The binder covers a largely helical surface of a bacterial HTH arsR-type domain-containing protein, where aromatic side chains, valines and cysteines lie beside charged groups.

Target: MAIWHNYHDTMNKKSTEFYEARANVAKALAHPSRLLILDALQEKEMCVCDLTSLVGADQSTVSKHLAVLKQAGFLETRKEGPMVYYRLMIPCLDSFFSCVEAVILKRRDAGIAACRR

Starting minibinder, 73 residues: SNRFDALFDEYAEIADELYGEDPAERRSLMRDFIEAIREKAERNPDLSEEDVEFMLNLAFPFVDAVGDLAEDQ

Modelled complex:
Amino acid sequence: MAIWHNYHDTMNKKSTEFYEARANVAKALAHPSRLLILDALQEKEMCVCDLTSLVGADQSTVSKHLAVLKQAGFLETRKEGPMVYYRLMIPCLDSFFSCVEAVILKRRDAGIAACRR
Amino acid sequence: SNRFDALFDEYAEIADELYGEDPAERRSLMRDFIEAIREKAERNPDLSEEDVEFMLNLAFPFVDAVGDLAEDQ
């Protein structure tokens, strides 16, 4: 989890632990419900019942998604009485995905232009 | 010439060190991410230096995942 927050501090950047951290981040983002959860948490902290209503799946399924996201380092929890609230650890995630899209489009357009030459 | 030039220079050096012995694709891709994030920061003054650093750190797993797919070819 901490490895991707502090990437340059990894002693062995090609270690098994390093690649496992990369795989966990990629796997955590590879689900529509988890992307929806991350998008909703950009606005505010949310409890499991609010996120369950948002996703439209049963609570056990949503709780598994939250566990995957938390284990990958995207979320943290805060208790308030009997309620557990989830908070996004990456406050600028929407801006980041905008950058991802810009890079993908730029490189795809460059490949198309090269093909048409 | 814009916001956080020192931070962007630092991450360009990290990318060169980390991917300098790989095929140029991962280094090139990470540099594309660094430039996209720089442009986003220029257009969005609400992004703090902390926000920009988070985005730069998050780019590495994406670059690595793309590189892994290319190597499977």
């Amino acid at each position: 989890m901490a490895i991707w927050h502090n990437y340059h501090d990894t002693m062995n950047k090609k270690s098994t632990e390093f690649y496992e951290a990369r795989a966990n981040v990629a796997k955590a983002l590879a689900h529509p419900s988890r992307l929806l959860i991350l998008d909703a948490l950009q606005e505010k902290e949310m409890c499991v019942c609010d996120l369950t209503s948002l996703v439209g799946a049963d609570q056990s399924t949503v709780s598994k998604h939250l566990a995957v996201l938390k284990q990958a380092g995207f979320l943290e929890t805060r208790k308030e009485g009997p309620m557990v609230y989830y908070r996004l650890m990456i406050p600028c995630l929407d801006s980041f995905f905008s950058c991802v899209e810009a890079v993908i489009l730029k490189r795809r357009d460059a490949g198309i232009a090269a093909c048409r030459r | 010439s814009n916001r956080f030039d020192a931070l962007f220079d630092e991450y360009a050096e990290i990318a060169d060190e980390l991917y300098g012995e790989d095929p140029a694709e991962r280094r090139s891709l990470m540099r594309d991410f660094i430039e996209a994030i720089r442009e986003k920061a220029e257009r969005n003054p609400d992004l703090s230096e902390e926000d920009v650093e988070f985005m730069l750190n998050l780019a590495f797993p994406f670059v690595d995942a793309v590189g892994d797919l290319a190597e499977d070819q």

None of these binders has been made or assayed, so structures and outcomes alike are computed. Every substitution is in the binder, and each variant is compared with the working design, the best so far.

Would we regret ordering Phe33Leu, in helix 2?

Result: Not really; predicted binding is about unchanged. Leucine keeps the ring's contacts with target Val100 and Val103 and adds Phe96 and Cys99, so either hydrophobic side chain seems to fit. The start remains the working design.

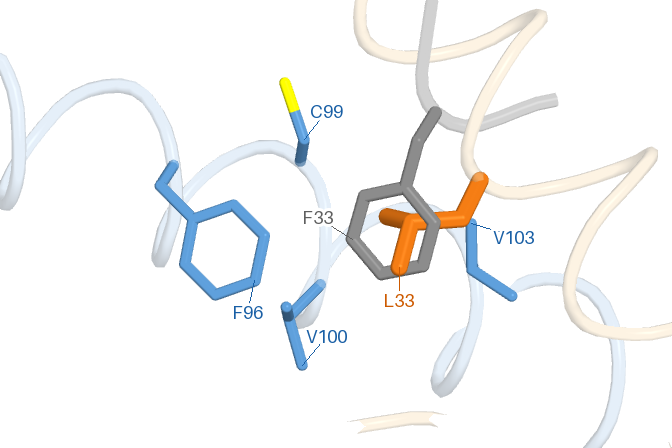
Phe33Leu, with the old side chain gray, the new one orange, and target Phe96, Cys99, Val100 and Val103 blue. These views use one predicted model apiece and draw its polar contacts as dashes; the text follows the consensus of the predictions, so the two can differ.

Judge Leu18Ala, in helix 1: does binding drop?

Result: No, it is predicted to hold steady. Alanine gives up leucine's contact with target Tyr7, which binder Asn57 now meets, perhaps compensating. We keep Leu18.

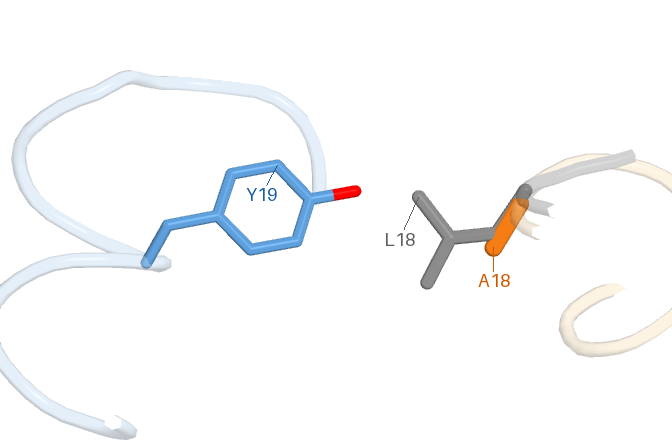
Leu18Ala near target Tyr19, with the old binder overlaid on the new pose.

Your verdict on Phe54Ile, in helix 3?

Result: Beneficial, by prediction. Phenylalanine only grazes target Cys92, whereas isoleucine settles against both Cys92 and Trp4. Its compact, branched shape probably fits better, although binder Leu18 loses target Tyr7. This becomes the working design.

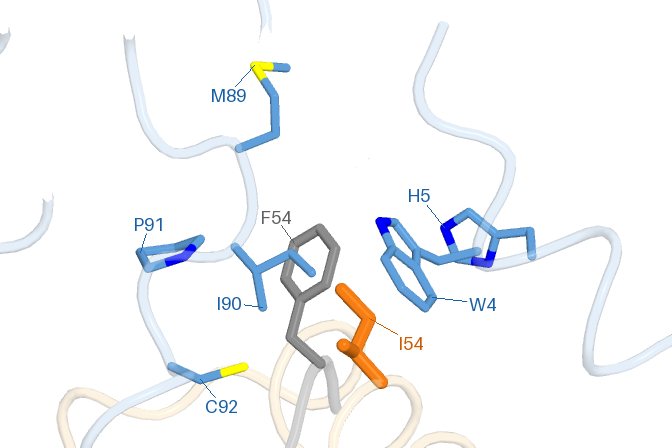
Phe54Ile among target Trp4, Ile90, Cys92 and their neighbours.

With Ile54 in place, does Phe33Leu compromise recognition of the target?

Result: No, modelled recognition is essentially unaffected. Leucine again adds target Phe96 and Cys99, but binder Asp32 loses its salt bridge to target Lys106, and binder Phe62 leaves target Leu29. Gains and losses may cancel, and the working design stands.

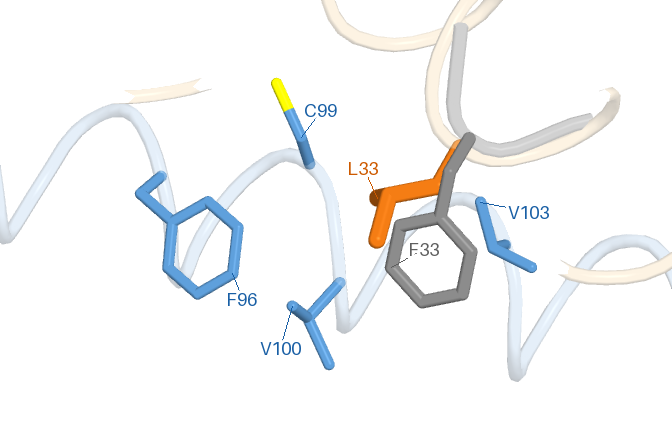
Phe33Leu beside target Phe96, Cys99, Val100 and Val103.

Is Glu17His, in helix 1, an order we would regret?

Result: Not really; computed binding is much the same. Both side chains merely brush target Lys14, so the negative charge seems to matter little in this pose. Glu17 stays.

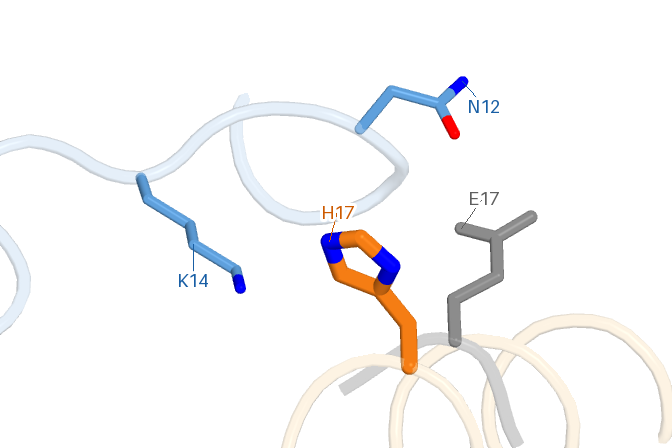
Glu17His near target Asn12 and Lys14.

Consider Ile14Glu, also in helix 1: does binding fall?

Result: No, it holds level in the prediction. Neither side chain makes lasting contact with the target here, which may explain why a charge is tolerated. We retain Ile14.

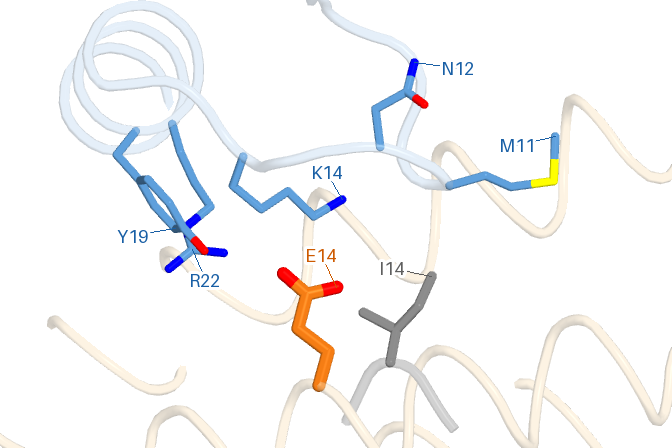
Ile14Glu with target Met11, Asn12, Lys14, Tyr19 and Arg22.

What is the verdict on Asn57Asp with Pro61Ala, both in helix 3?

Result: Neutral, as modelled. Asn57 hydrogen-bonds to the backbone of target Trp4, while aspartate simply rests against that residue. Alanine keeps proline's contacts with target Arg22 and Val25 but misses Ala26. Neither substitution is carried forward.

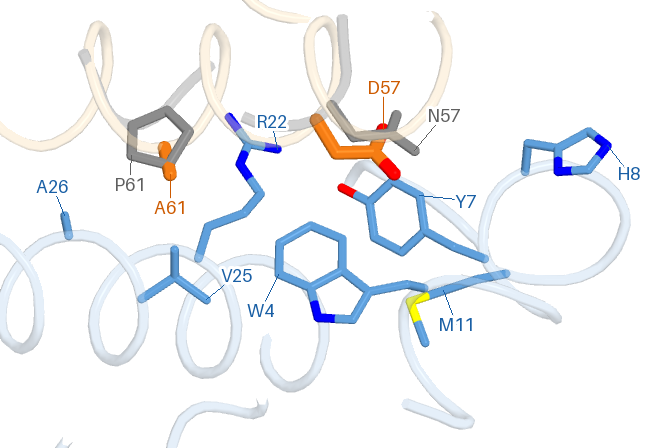
Asn57Asp and Pro61Ala with target residues including Trp4, Arg22, Val25 and Ala26.

Do Asp32Lys and Lys40Glu, in helix 2, compromise recognition?

Result: Yes, predicted recognition suffers badly. Asp32 forms salt bridges with target Lys106 and Arg107; lysine loses both and is probably repelled. Glu40 stays against target Ser95 and Cys99, its hydrogen bond moving from Ser98 to Ser95. The reversal at 32 is the likelier cause, though it is not isolated. We take neither.

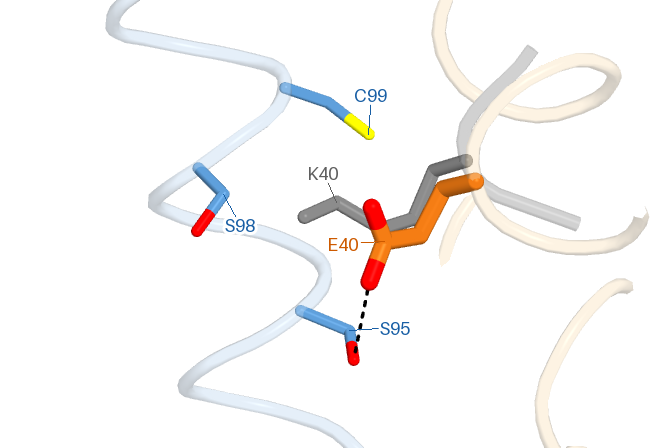
Lys40Glu beside target Ser95, Ser98 and Cys99.

Would we be sorry to order Phe33Leu with Ile54Val?

Result: Not really; expected binding hardly moves. Leu33 trades target Val103 for Cys99, and the shorter Val54 keeps target Cys92 but loses Trp4. The contacts do not explain why these losses cost so little. The working design is unchanged.

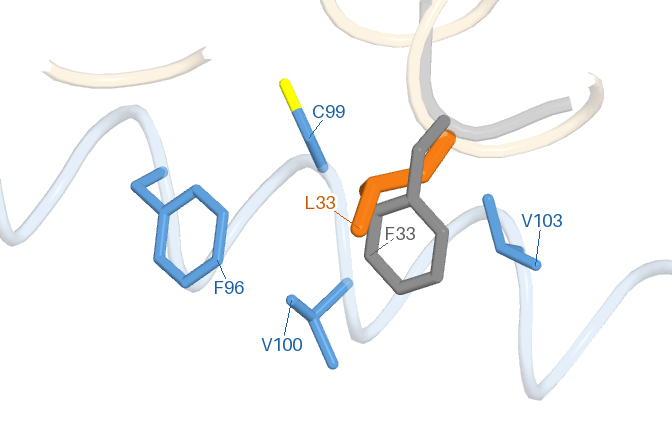
Phe33Leu with target Phe96, Cys99, Val100 and Val103.

Judge Arg31Asp with Phe33Leu, both in helix 2: does binding drop?

Result: No, predicted binding climbs sharply. Leu33 adds target Phe96 and Cys99, while position 31 has no stable target contact before or after. The binder shifts: its Asn2 hydrogen-bonds to the backbone of target Pro32 and meets Leu36, and its Arg3 forms a salt bridge with target Asp94. Binder Asp32 loses its bridge to target Lys106, and binder Lys40 its bond to target Ser98.

Since Phe33Leu alone is neutral, Asp31 appears to matter, by itself or together with Leu33, perhaps by favoring the new pose indirectly. Both join Ile54 in the working design.

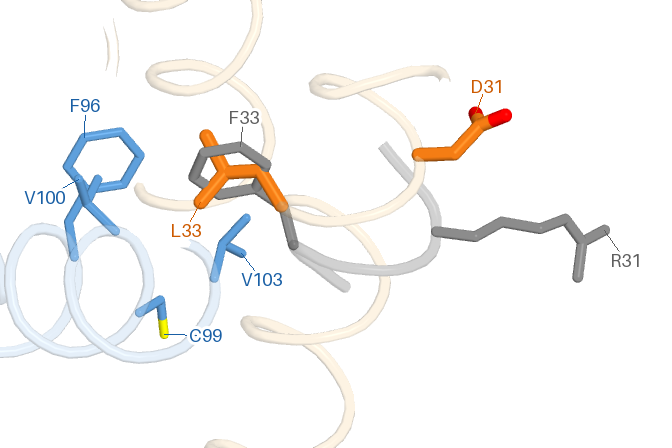
Arg31Asp and Phe33Leu, shown with target Phe96, Cys99, Val100 and Val103.

Your verdict on Phe4His in helix 1 with Phe60Tyr in helix 3?

Result: Strongly detrimental, by prediction. Phe4 nestles among target Leu35, Leu38, Leu93 and Phe97, with Asp39, Gln42 and Asp94 alongside. The more polar histidine holds none of them, and the contacts of binder Asn2 and Arg3 vanish. Tyr60 only skims target Arg22, where phenylalanine lay firmly. Emptying a hydrophobic pocket is a plausible cause, and both substitutions are dropped.

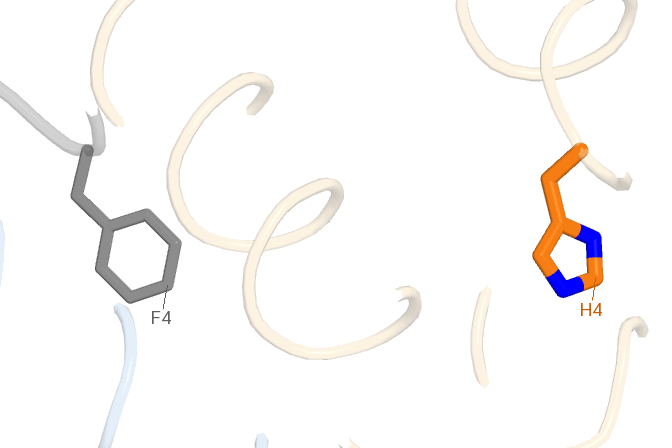
Phe4His, with the old binder overlaid on the new pose and no target residue near enough to draw.

On this working design, does Asn57Asp with Pro61Ala compromise recognition?

Result: Yes, modelled recognition is severely compromised. Position 57 exchanges target Tyr7 for Trp4 and a salt bridge to Lys13, while Ala61 loses target Arg22 and Ala26, keeping Val25. The binder moves, and its Asn2 and Arg3 disengage. This once neutral pair may now be upsetting the newer pose, so we decline it.

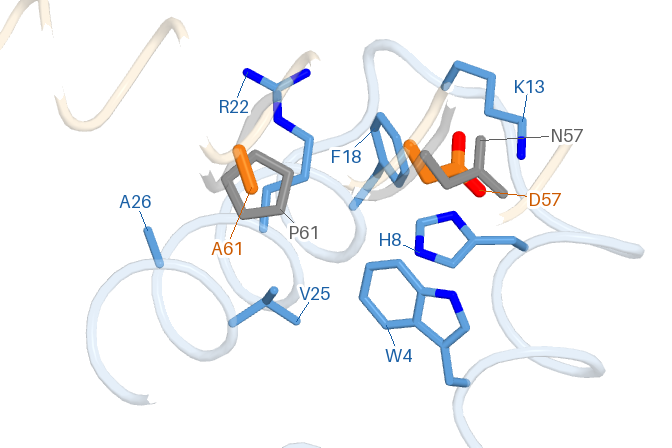
Asn57Asp and Pro61Ala with target residues including Trp4, Lys13, Arg22 and Val25.

Would we regret ordering Asn2Leu, in the opening loop, with Asp64Glu in helix 3?

Result: Not really; predicted binding is comparable. Leu2 keeps target Leu36, but its side chain cannot hydrogen-bond to Pro32. Glu64 swaps a salt bridge with target Arg22 for contact with Ala26. A new hydrogen bond from the backbone of binder Phe4 to target Asp39 may offset these losses. The working design stands.

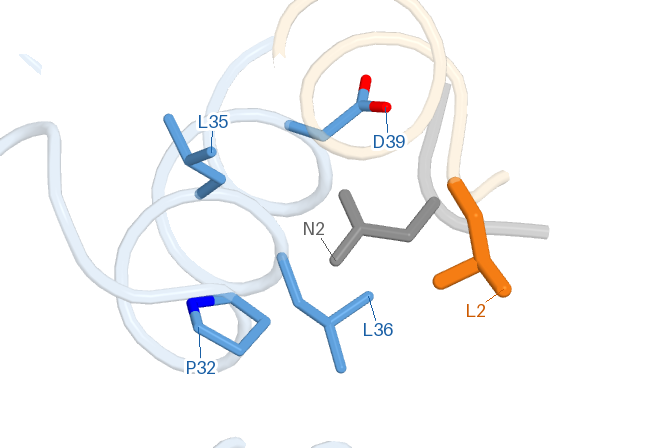
Asn2Leu beside target Pro32, Leu35, Leu36 and Asp39.

Weigh Pro61Ala with Phe62Tyr, in helix 3: does binding fall?

Result: Yes, computed binding falls steeply. Ala61 again retains only target Val25. Phe62 lies against target Leu29, Phe96, Phe97 and Val100, but tyrosine keeps just Val100, perhaps because its hydroxyl suits this oily patch poorly. The pose changes, and binder Asn2 and Arg3 let go. We cannot apportion the blame, and keep neither.

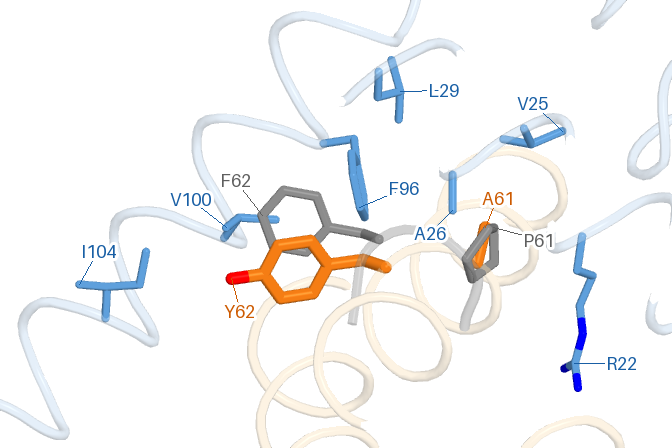
Pro61Ala and Phe62Tyr with target residues including Val25, Leu29, Phe96 and Val100.

And the verdict on Pro61Tyr alone?

Result: Highly detrimental, as modelled. Tyrosine keeps target Arg22 and Val25 and trades Ala26 for Trp4. Farther off, binder Asn2 loses target Leu36, and binder Phe4 loses target Leu38 and Gln42. The bulky ring may keep the binder from seating fully, so Pro61 stays.

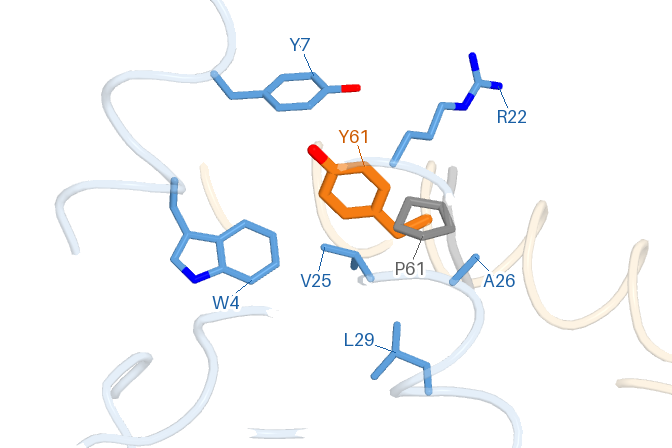
Pro61Tyr among target Trp4, Arg22, Val25, Ala26 and their neighbours.

Do Phe4Tyr and Ile14Glu, in helix 1, impair recognition?

Result: Yes, predicted recognition is far poorer. Tyr4 leaves the pocket that phenylalanine fills. Ile14, which in the working design now lies against target Ile104, Arg107 and Arg108, gives way to a glutamate that bonds with target Tyr7, Lys14 and Arg22 in a shifted pose. New polar contacts apparently cannot replace the lost packing, though either substitution could be responsible. Both are set aside.

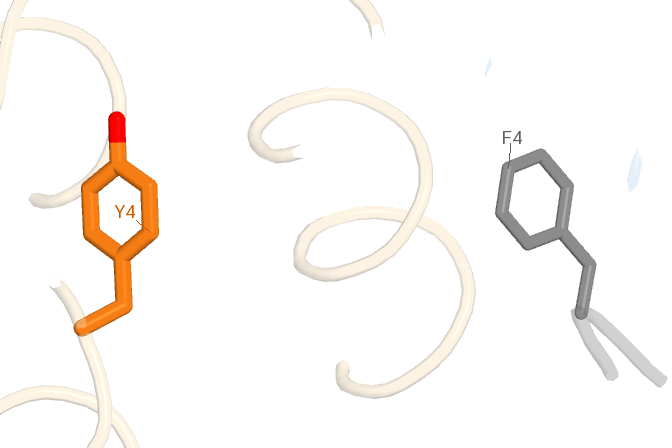
Phe4Tyr, with the old binder superimposed on the new pose and no target residue within drawing range.

Is Ile14His with Ile54Met an order we would regret?

Result: Probably; expected binding is much worse. His14 leaves target Ile104, Arg107 and Arg108 for Met11. Met54 keeps target Ile90 but loses Trp4 and Cys92, and the binder shifts, releasing its Asn2 and Arg3 contacts. Branched hydrophobic side chains may fit these sites better, and both isoleucines stay.

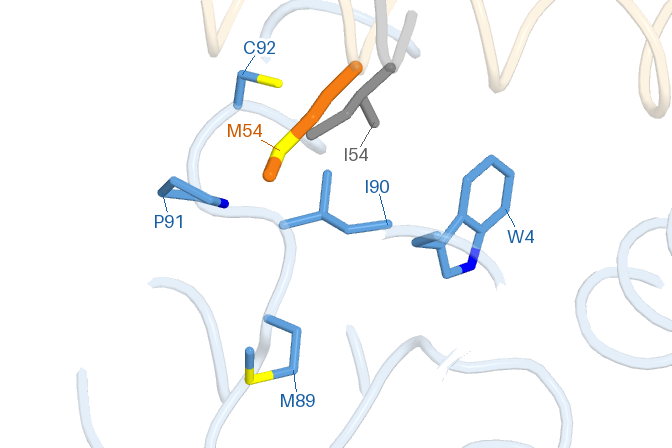
Ile54Met beside target Trp4, Met89, Ile90, Pro91 and Cys92.

Judge Leu47Thr, in a loop, with Ala65Trp in helix 3: does binding drop?

Result: Yes, it is predicted to drop heavily. Threonine loses only leucine's faint contacts with target Cys92 and Ser95. Ala65 sits against target Ala26, whereas tryptophan reaches Ala30; the pose moves, and binder Asn2 and Arg3 detach. Crowding by tryptophan is plausible but not isolated. Neither is adopted.

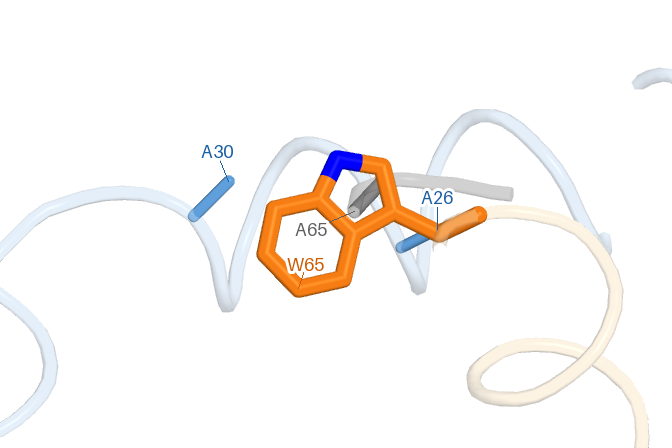
Ala65Trp near target Ala26 and Ala30.

The best design overall carries Arg31Asp, Phe33Leu and Phe54Ile. It is predicted to bind far better than the start, with a confidently modelled interface.

Final sequence: SNRFDALFDEYAEIADELYGEDPAERRSLMDDLIEAIREKAERNPDLSEEDVEIMLNLAFPFVDAVGDLAEDQ

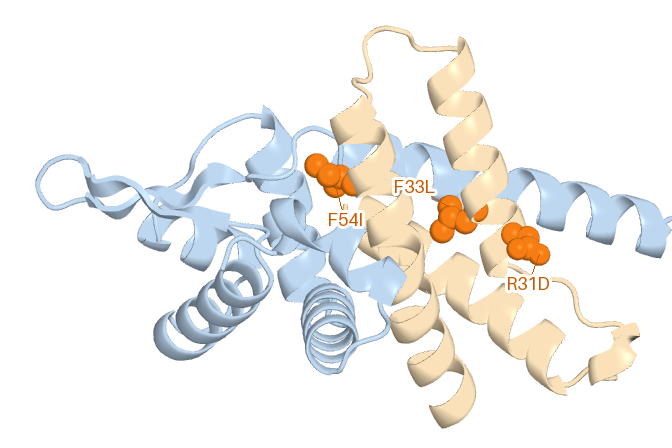
The final complex, with the target pale blue, the binder pale orange, and side chains that differ from the start as orange spheres.

What, then, does this target want from a binder? The predictions favor hydrophobic contacts from all three binder helices: Phe4 in the pocket around target Leu35 and Phe97, Ile14 against target Ile104, Leu33 by target Phe96 and Val100, a branched Ile54 at target Trp4 and Cys92, and Phe62 against target Leu29 and Phe96. Compact Pro61 and Ala65 suit the surface around target Ala26.

Among charges, they favor binder Asp32 facing target Arg107, binder Arg3 facing target Asp94, and binder Asp31 alongside Leu33, although Asp31 makes no steady target contact. They disfavor bulk at binder position 61 and, on the evidence of paired substitutions, bulk at 65, more polar rings at 4 and 62, polar side chains at 14 in the final pose, and a positive charge at 32. A substitution tolerated in one pose needs judging again once the binder moves.